Nanobody variants against a DUF4258 domain-containing protein from Chroococcales

The target is a DUF4258 domain-containing protein from Chroococcales, and the sequence used may represent one domain of it. The site spans helical and strand surfaces and combines hydrophobic side chains with several lysines and arginines.

Target sequence: MKEVRFSEHSRIKLNLLSARGIFITPEFILETVQFPDKIEISEDNKRIAQKKFNDNLVIRVVYREFSAFFLIITLYPGRISRYEQDTL

Starting nanobody (VHH) sequence: QVQLVESGGGSVQPGGSLRLSCVVSGYTLSLLDMGWFRQVPGKGLEWVSGIITDVSITYYADSVKGRFTISQDNAKNTVYLQMNSLKPEDTAMYYCAAGLLPGIYPGDYDYWGKGTQVTVSS

Backbone model:
């Protein structure tokens, strides 16, 4: 299992979210990267992994994969209605 | 303490353009998700556009899509709303808003500017 490293930006965001009552554990972030509900490939070889967090929110994790570790670049919550496809 | 200051409002004729600015102080812009709302007197706030600043993902209300562009300048800690092809129905007080849960409802945002007036009339 690859090591997960957090950028300074992502650590700051986790603290801010916690102050607003959104508590995202490092374990949940690892689960999101390893077993996402959805994954998208973004620019600059970044990936966005998405996983349902609770009845109202998903968490989207932006990361890069390196040979020895995953680097968590940033993360943000989202309302489920925004990040689920409505076409079907 | 987060503060948002809008500017760039004014009066223009239909078909004209304006660029609104929202300067963020007390916080790094890339740590906040930003939105623009507008309000006509006597009506509720209408969501216009939003941006997830750390990945530059943008969203628009259908009524402004193709005419308005939201963007950011992290060096200036500023978000912009470029408004083109303006119509009389775009006349409103425009507010920028910031939060950690991006959405289309005013309650999704924690910090608000005082607004800047946009008037589109002959």
């Amino acid at each position: 299992m690859k090591e997960v490293r957090f950028s300074e930006h992502s650590r700051i965001k986790l603290n801010l979210l916690s102050a607003r009552g959104i508590f995202i554990t490092p374990e949940f972030i690892l689960e999101t990267v390893q077993f996402p509900d959805k994954i998208e490939i973004s620019e600059d070889n970044k990936r966005i992994a998405q996983k349902k967090f609770n009845d109202n929110l998903v968490i989207r994790v932006v990361y890069r994969e390196f040979s020895a570790f995953f680097l968590i670049i940033t993360l943000y919550p989202g309302r489920i209605s925004r990040y689920e496809q409505d076409t079907l | 303490q987060v503060q948002l200051v809008e500017s760039g409002g004014g009066s223009v004729q239909p078909g004209g353009s304006l660029r609104l600015s929202c300067v963020v102080s007390g916080y790094t812009l890339s740590l906040l998700d930003m939105g623009w709302f507008r309000q006509v007197p006597g009506k509720g706030l209408e969501w216009v556009s939003g941006i997830i600043t750390d990945v530059s993902i943008t969203y628009y209300a259908d009524s402004v899509k193709g005419r308005f562009t939201i963007s950011q300048d992290n060096a200036k800690n500023t978000v912009y709303l470029q408004m083109n092809s303006l119509k009389p129905e775009d006349t409103a007080m425009y507010y920028c808003a910031a939060g950690l849960l991006p959405g289309i409802y005013p309650g999704d945002y924690d910090y608000w500017g005082k607004g800047t007036q946009v008037t589109v009339s002959s």

All structures and binding effects described here are inferred by computation, not measured. Numbering is sequential along each chain and follows no antibody scheme. Every edit is made in the binder, and each variant is compared with its parent, the best design up to that point. The first parent is the starting design, which cannot be placed on the target with confidence.

(1) Predicted binding by the variant with Tyr27→Asp in CDR1 and Leu101→Gln in CDR3 trails that of the parent. Both edits exchange a largely hydrophobic side chain for a polar one. Neither design has a reliable bound arrangement, so contacts cannot explain the difference, and the starting design remains the parent.

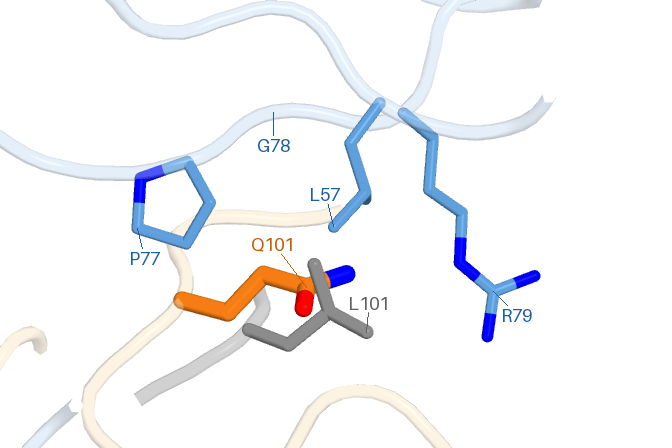
Binder edit Leu101→Gln near target Leu57, Pro77 and Arg79, with the old side chain gray, the new one orange and target residues blue, as in all close-ups. The close-ups each come from a single predicted structure, whose polar contacts are dashed; some don't hold up in repeat predictions, and the text doesn't count them.

(2) As a result of Asp54→Tyr in CDR2, predicted affinity increases greatly. The complex now takes a defined form, in which binder Tyr54 lies against target His9, Ile73 and Thr74. A broad, neutral ring probably suits this partly nonpolar patch better than a short carboxylate, which is costly to remove from water. The edit is carried forward.

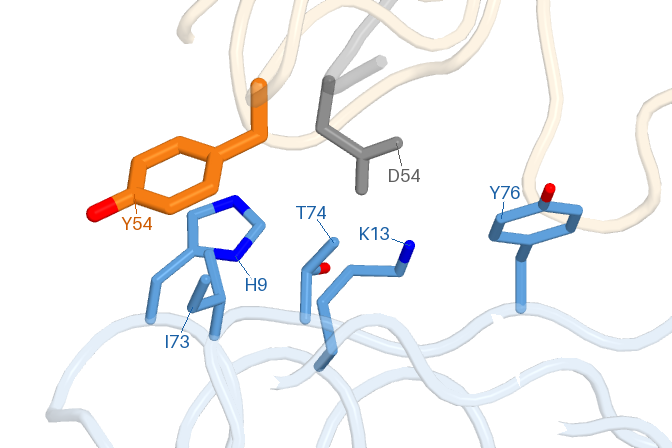
Binder edit Asp54→Tyr with target His9, Lys13, Ile73, Thr74 and Tyr76.

(3) Pro102→Ser and Asp108→Glu are tried together in CDR3, and modelled binding drops. Binder Pro102 rests on target Tyr76. Serine keeps that contact, adds one with target Tyr83, and hydrogen-bonds to target Pro77, Arg82 and Tyr83. Either acid at position 108 forms a salt bridge with target Arg79. Although binder Leu101 loses touch with target Gly78, the contacts mostly expand and do not explain the decline. Neither edit is kept.

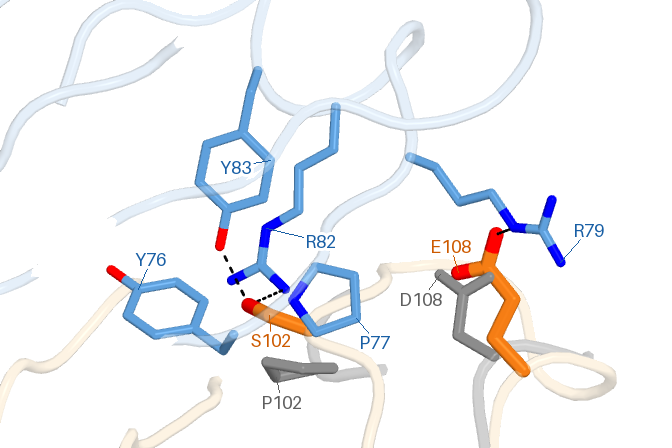
Binder edits Pro102→Ser and Asp108→Glu with target Tyr76, Pro77, Arg79, Arg82 and Tyr83.

(4) Taken on its own, Tyr54→Leu is predicted to disfavor binding. Leucine reaches the same target residues as tyrosine, namely His9, Ile73 and Thr74. The difference may therefore lie in the quality of the fit, with a flat ring covering this surface better than a branched aliphatic group. Binder Tyr54 stays.

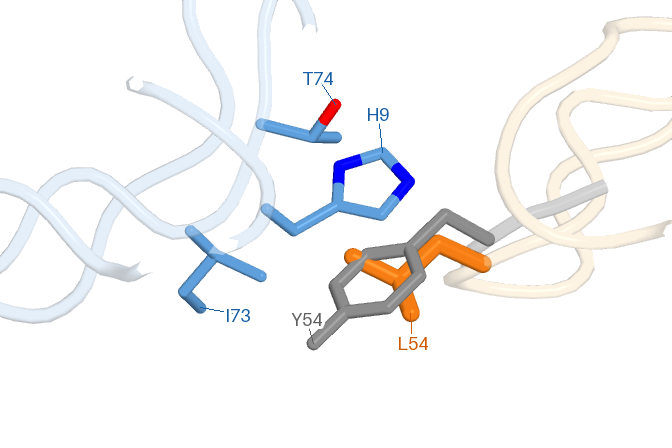
Binder edit Tyr54→Leu with target His9, Ile73 and Thr74.

(5) With Ile52→Glu in CDR2 and Asp108→Glu applied, binding is expected to be sharply reduced. In the parent, binder Ile52 lies against target Tyr76 and binder Asp108 pairs with target Arg79. The variant has no dependable placement on the target, so its contacts cannot be read and the loss cannot be assigned to either edit. The parent is unchanged.

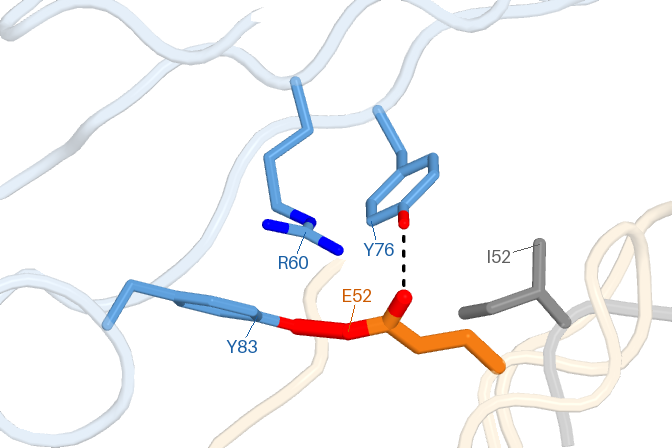
Binder edit Ile52→Glu with target Arg60, Tyr76 and Tyr83.

(6) For Leu100→Asp in CDR3, the computed consequence for complex formation is a large loss. Binder Leu100 sits against target Lys13, Leu16 and Arg20 along one helix, whereas the aspartate variant yields no well-defined complex. Despite its two basic residues, this patch probably presents mainly hydrocarbon, from the leucine and the long stems of lysine and arginine. The edit is discarded.

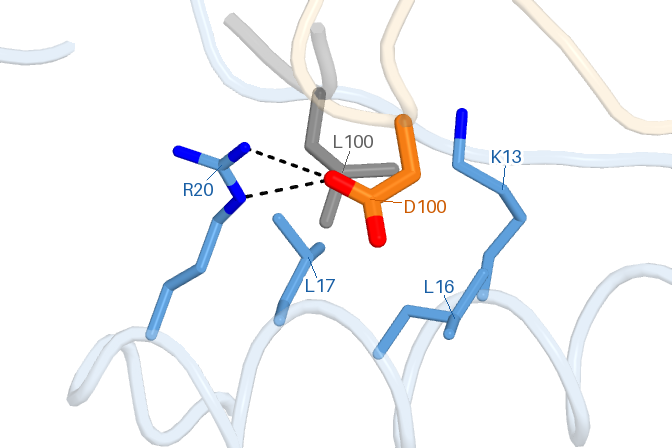
Binder edit Leu100→Asp with target Lys13, Leu16, Leu17 and Arg20.

(7) Predicted binding by the variant with Ile52→Leu and Tyr59→Met, both in CDR2, falls far behind that of the parent. Leucine preserves the contact with target Tyr76. Methionine, however, finds no stable partner, whereas binder Tyr59 hydrogen-bonds to target Tyr76 and touches target Leu88. Binder Tyr54, Val55 and Ile57 also lose contact with target Thr74, Val62 and Ile48, respectively. This suggests a general loosening of CDR2, for which either edit could be responsible. Both are dropped.

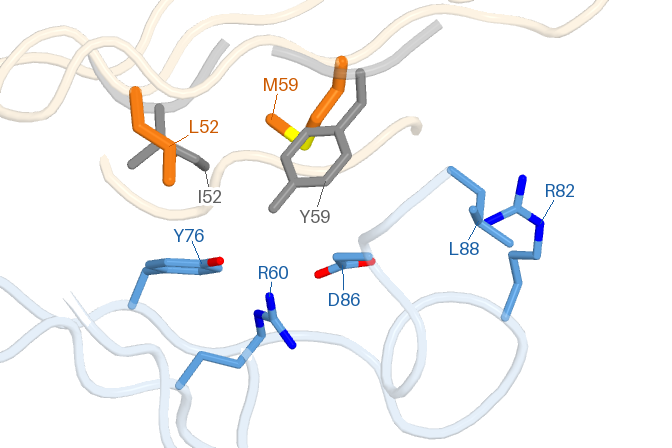
Binder edits Ile52→Leu and Tyr59→Met with target Arg60, Tyr76, Arg82 and Leu88.

(8) As a result of Leu100→Val, computed affinity increases. Valine stays against target Lys13 and Leu16 and meets target Leu17 in place of Arg20. That arginine now makes backbone hydrogen bonds with binder Gly107 and Asp108 and touches binder Asp110. The shorter, still nonpolar side chain may leave room for the rest of CDR3 to engage it. This apparently outweighs some losses in CDR2, including the hydrogen bond between binder Tyr59 and target Tyr76. Val100 joins Tyr54 in the parent.

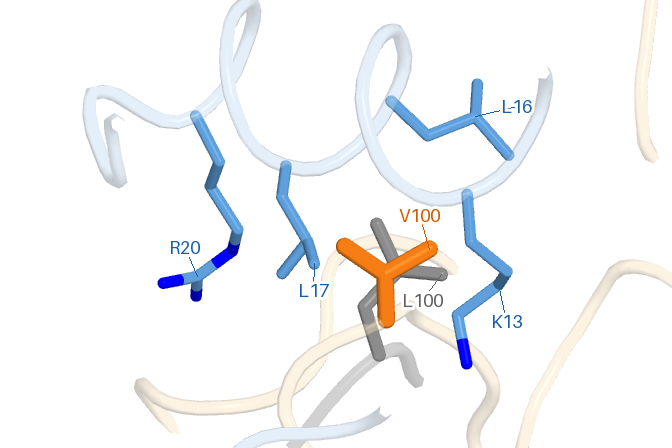
Binder edit Leu100→Val with target Lys13, Leu16, Leu17 and Arg20.

(9) Ile52→Glu and Pro102→Ser are tried together, and modelled binding rises. Where isoleucine only leans on target Tyr76, binder Glu52 forms a salt bridge with target Arg60 and hydrogen bonds with target Tyr76 and Tyr83. Where proline rests on target Tyr76 and Pro77, binder Ser102 keeps the tyrosine contact, bonds backbone to backbone with target Pro77 and Arg79, and hydrogen-bonds to target Arg82 and Tyr83. Serine offers a backbone NH and a hydroxyl, both absent from proline. Elsewhere, binder Ser30 gains a hydrogen bond to target His9, and binder Asp33 loses its salt bridge to target Lys13. Both edits are carried forward, though neither can be credited alone. Their poorer showing in variants 3 and 5 may reflect the accompanying Asp108→Glu, the earlier parent, or a need for each other.

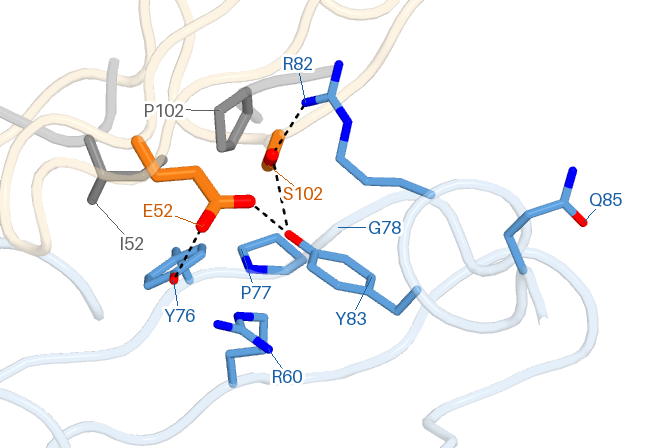
Binder edits Ile52→Glu and Pro102→Ser with target Arg60, Tyr76, Pro77, Arg82 and Tyr83.

(10) Taken together, Asp33→Tyr in CDR1 and Leu101→Lys are predicted to disfavor binding strongly. In the parent, binder Asp33 only grazes target Lys13 and Tyr76, and binder Leu101 lies on target Pro77. The variant cannot be positioned reliably. Removing an acid and adding a base may be unfavorable beside so basic a site, although the bulk of the new ring could also contribute. Neither edit is retained.

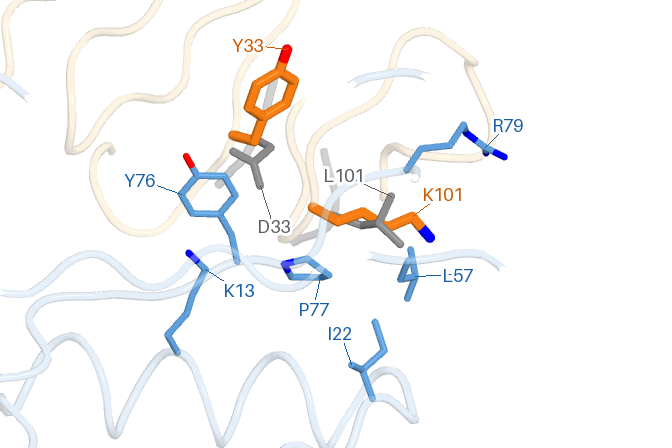
Binder edits Asp33→Tyr and Leu101→Lys with target Lys13, Tyr76, Pro77 and Arg79.

(11) With Asp110→Arg applied in CDR3, binding is expected to be greatly reduced. Binder Asp110 forms a salt bridge with target Arg20. Arginine still touches that residue but brings two positive charges together, and target Arg20 also loses its contact with binder Val100 and its backbone hydrogen bond with binder Gly107. Replacement of attraction by repulsion is the likely cause, and the aspartate stays.

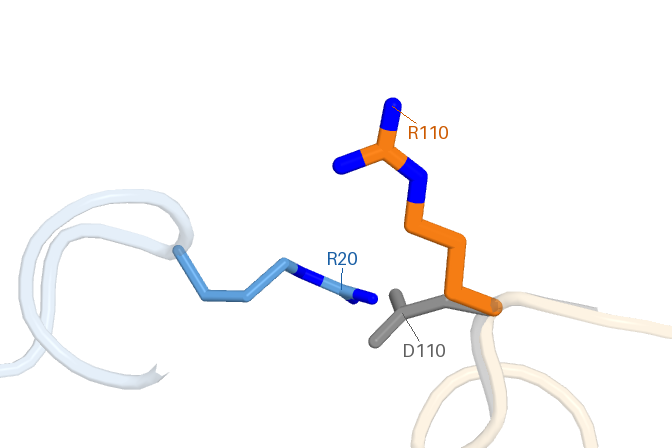
Binder edit Asp110→Arg with target Arg20.

(12) For Tyr54→Ser, the predicted effect on complex formation is a large loss. In this parent, binder Tyr54 covers target His9, Ile73 and Thr74 and hydrogen-bonds to target Lys46. Serine retains only the threonine contact. Despite a few new contacts elsewhere in CDR2, binder Glu52 loses its salt bridge with target Arg60, and CDR1 loses interactions with target His9 and Lys13. The ring may thus help to seat its neighbors as well as cover its own patch. The edit is not kept.

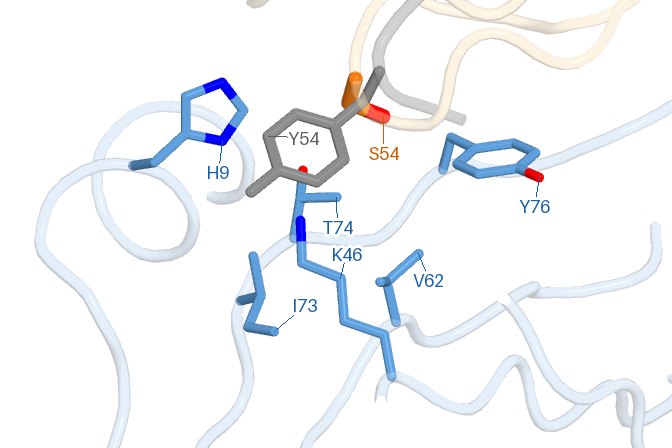
Binder edit Tyr54→Ser with target His9, Lys46, Ile73 and Thr74.

(13) Computed binding by the variant with Ser30→Gly and Asp33→Gly, both in CDR1, trails that of the parent by a wide margin. Position 30 keeps its backbone hydrogen bond to target His9 but loses the side-chain one, and position 33 gives up its marginal contacts. Binder Tyr27 also leaves target Leu16, and the salt bridge from binder Glu52 to target Arg60 disappears. Two glycines may make the loop too flexible, but their effects are not separated. The parent is retained.

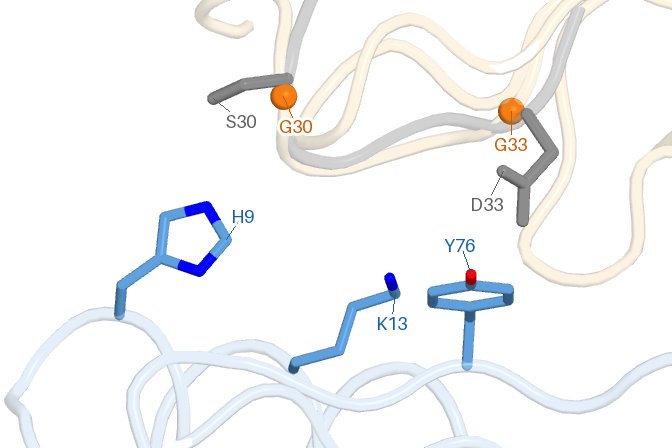
Binder edits Ser30→Gly and Asp33→Gly with target His9, Lys13 and Tyr76.

(14) As a result of Tyr59→Phe, predicted affinity decreases. The ring still lies against target Arg82 and now also meets target Tyr83. Binder Glu52, however, loses its salt bridge with target Arg60 and its hydrogen bonds with target Tyr76 and Tyr83. The hydroxyl of binder Tyr59 may support this polar network indirectly, even though it makes no hydrogen bond to the target in the parent. The tyrosine stays.

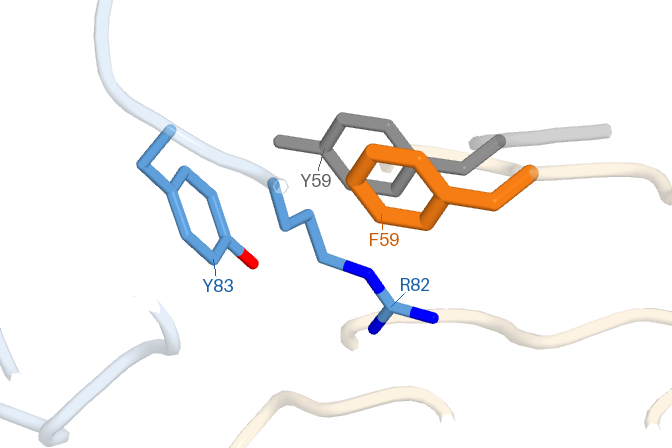
Binder edit Tyr59→Phe with target Arg82 and Tyr83.

(15) Leu31→Met in CDR1 is tried with Leu101→Phe, and modelled binding drops steeply. Binder Leu31 contacts target His9, Ile12 and Lys13, of which methionine keeps the first two. Phenylalanine at position 101 rests on target Pro77 as leucine does. Binder Ser30 loses a hydrogen bond to target His9, and binder Glu52 loses its polar links to target Arg60 and Tyr76. Either change in shape could shift the binder enough to account for this, and neither is kept.

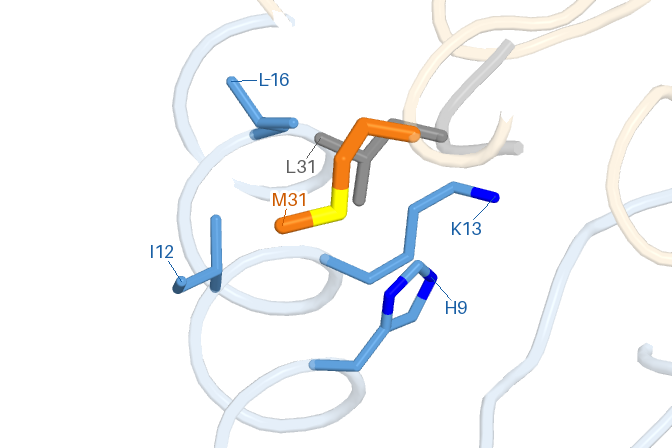
Binder edit Leu31→Met with target His9, Ile12, Lys13 and Leu16.

(16) Taken on its own, Tyr54→Phe is predicted to be roughly neutral for binding. Phenylalanine covers target His9, Ile73 and Thr74 and gives up only the hydrogen bond to target Lys46. Alongside the aspartate, leucine and serine results, this suggests that the aromatic ring supplies most of the benefit and the hydroxyl little. The parent keeps Tyr54.

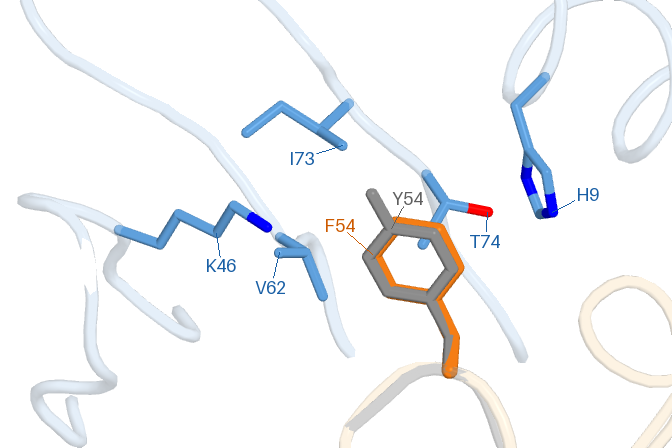
Binder edit Tyr54→Phe with target His9, Lys46, Ile73 and Thr74.

(17) With Leu31→Tyr in CDR1 and Tyr109→Gly in CDR3 applied, binding is expected to be much reduced. In the parent, binder Leu31 fits against target His9, Ile12 and Lys13, while binder Tyr109 only brushes target Arg20. No convincing complex emerges for the variant. A ring at position 31 may crowd the target helix, or glycine may remove internal support from CDR3. Both edits are discarded.

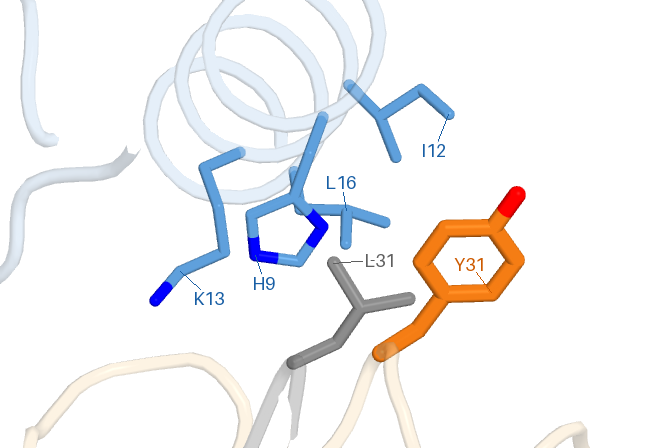
Binder edit Leu31→Tyr with target His9, Ile12, Lys13 and Leu16.

(18) For Leu31→Trp with Asp108→Tyr, the computed consequence for binding is a large loss. The position of the binder on the target again becomes uncertain. Tryptophan is much bulkier than the leucine beside target His9, Ile12 and Lys13, and tyrosine cannot reproduce the salt bridge from binder Asp108 to target Arg79. Either change could explain the result, and the parent stands.

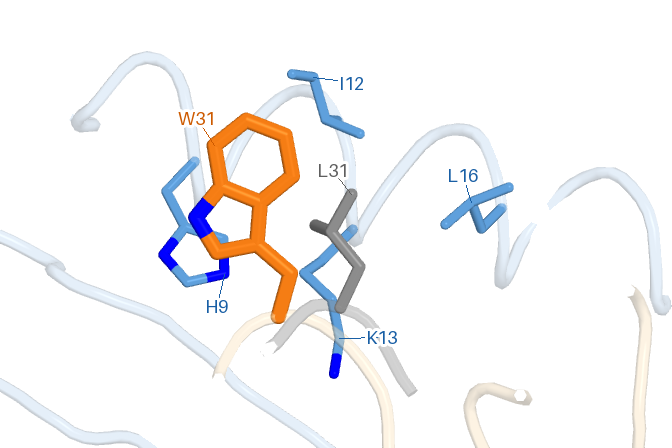
Binder edit Leu31→Trp with target His9, Ile12, Lys13 and Leu16.

(19) Predicted binding by the Leu101→Val variant resembles that of the parent. Both side chains lie against target Pro77, so a smaller aliphatic group seems sufficient for this contact. The parent keeps Leu101.

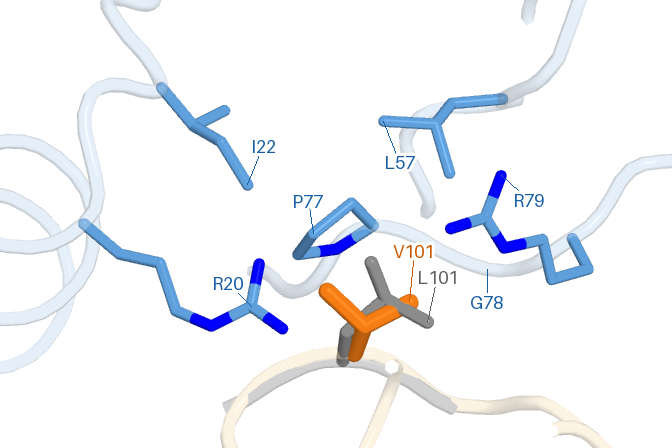
Binder edit Leu101→Val with target Ile22, Leu57, Pro77 and Gly78.

The best design overall is variant 9, which carries Ile52→Glu, Asp54→Tyr, Leu100→Val and Pro102→Ser. It is predicted to bind far better than the starting design, and its interface is modelled with moderate confidence.

Final sequence: QVQLVESGGGSVQPGGSLRLSCVVSGYTLSLLDMGWFRQVPGKGLEWVSGIETYVSITYYADSVKGRFTISQDNAKNTVYLQMNSLKPEDTAMYYCAAGVLSGIYPGDYDYWGKGTQVTVSS

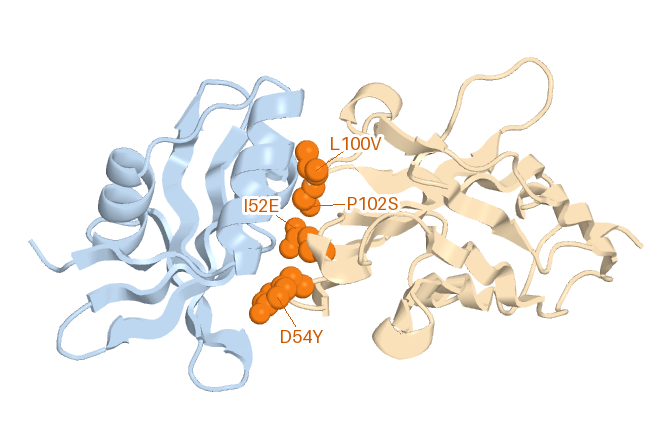
The whole final complex, with the target pale blue, the binder pale orange and the side chains that differ from the start shown as orange spheres.

Against this target, the predictions favor two nonpolar anchors, each supported by single edits. Binder position 54 calls for an aromatic ring, tyrosine or phenylalanine, over target His9, Ile73 and Thr74. Binder position 100 calls for a compact aliphatic group beside target Leu16 and Leu17, with valine preferred to leucine. At binder position 101, leucine and valine serve about equally against target Pro77.

Around these anchors, the predictions favor acids paired with the target's arginines: binder Glu52 with target Arg60, binder Asp108 with target Arg79, and binder Asp110 with target Arg20. Only the last is tested by an edit of its own. Binder Glu52 and Ser102 are favored as a pair, forming a hydrogen-bond network around target Tyr76 and Tyr83 that binder Tyr59 appears to support. In CDR1, binder Ser30 and Leu31 engage the target helix at His9.

The changes predicted to weaken binding are a small or aliphatic residue at binder position 54, aspartate at 100, a positive charge at 110 and removal of the hydroxyl at 59. Methionine or aromatic residues at 31, glycines in CDR1, polar residues at 101 and replacements for Asp108 are also best avoided, although the evidence for these comes only from paired edits.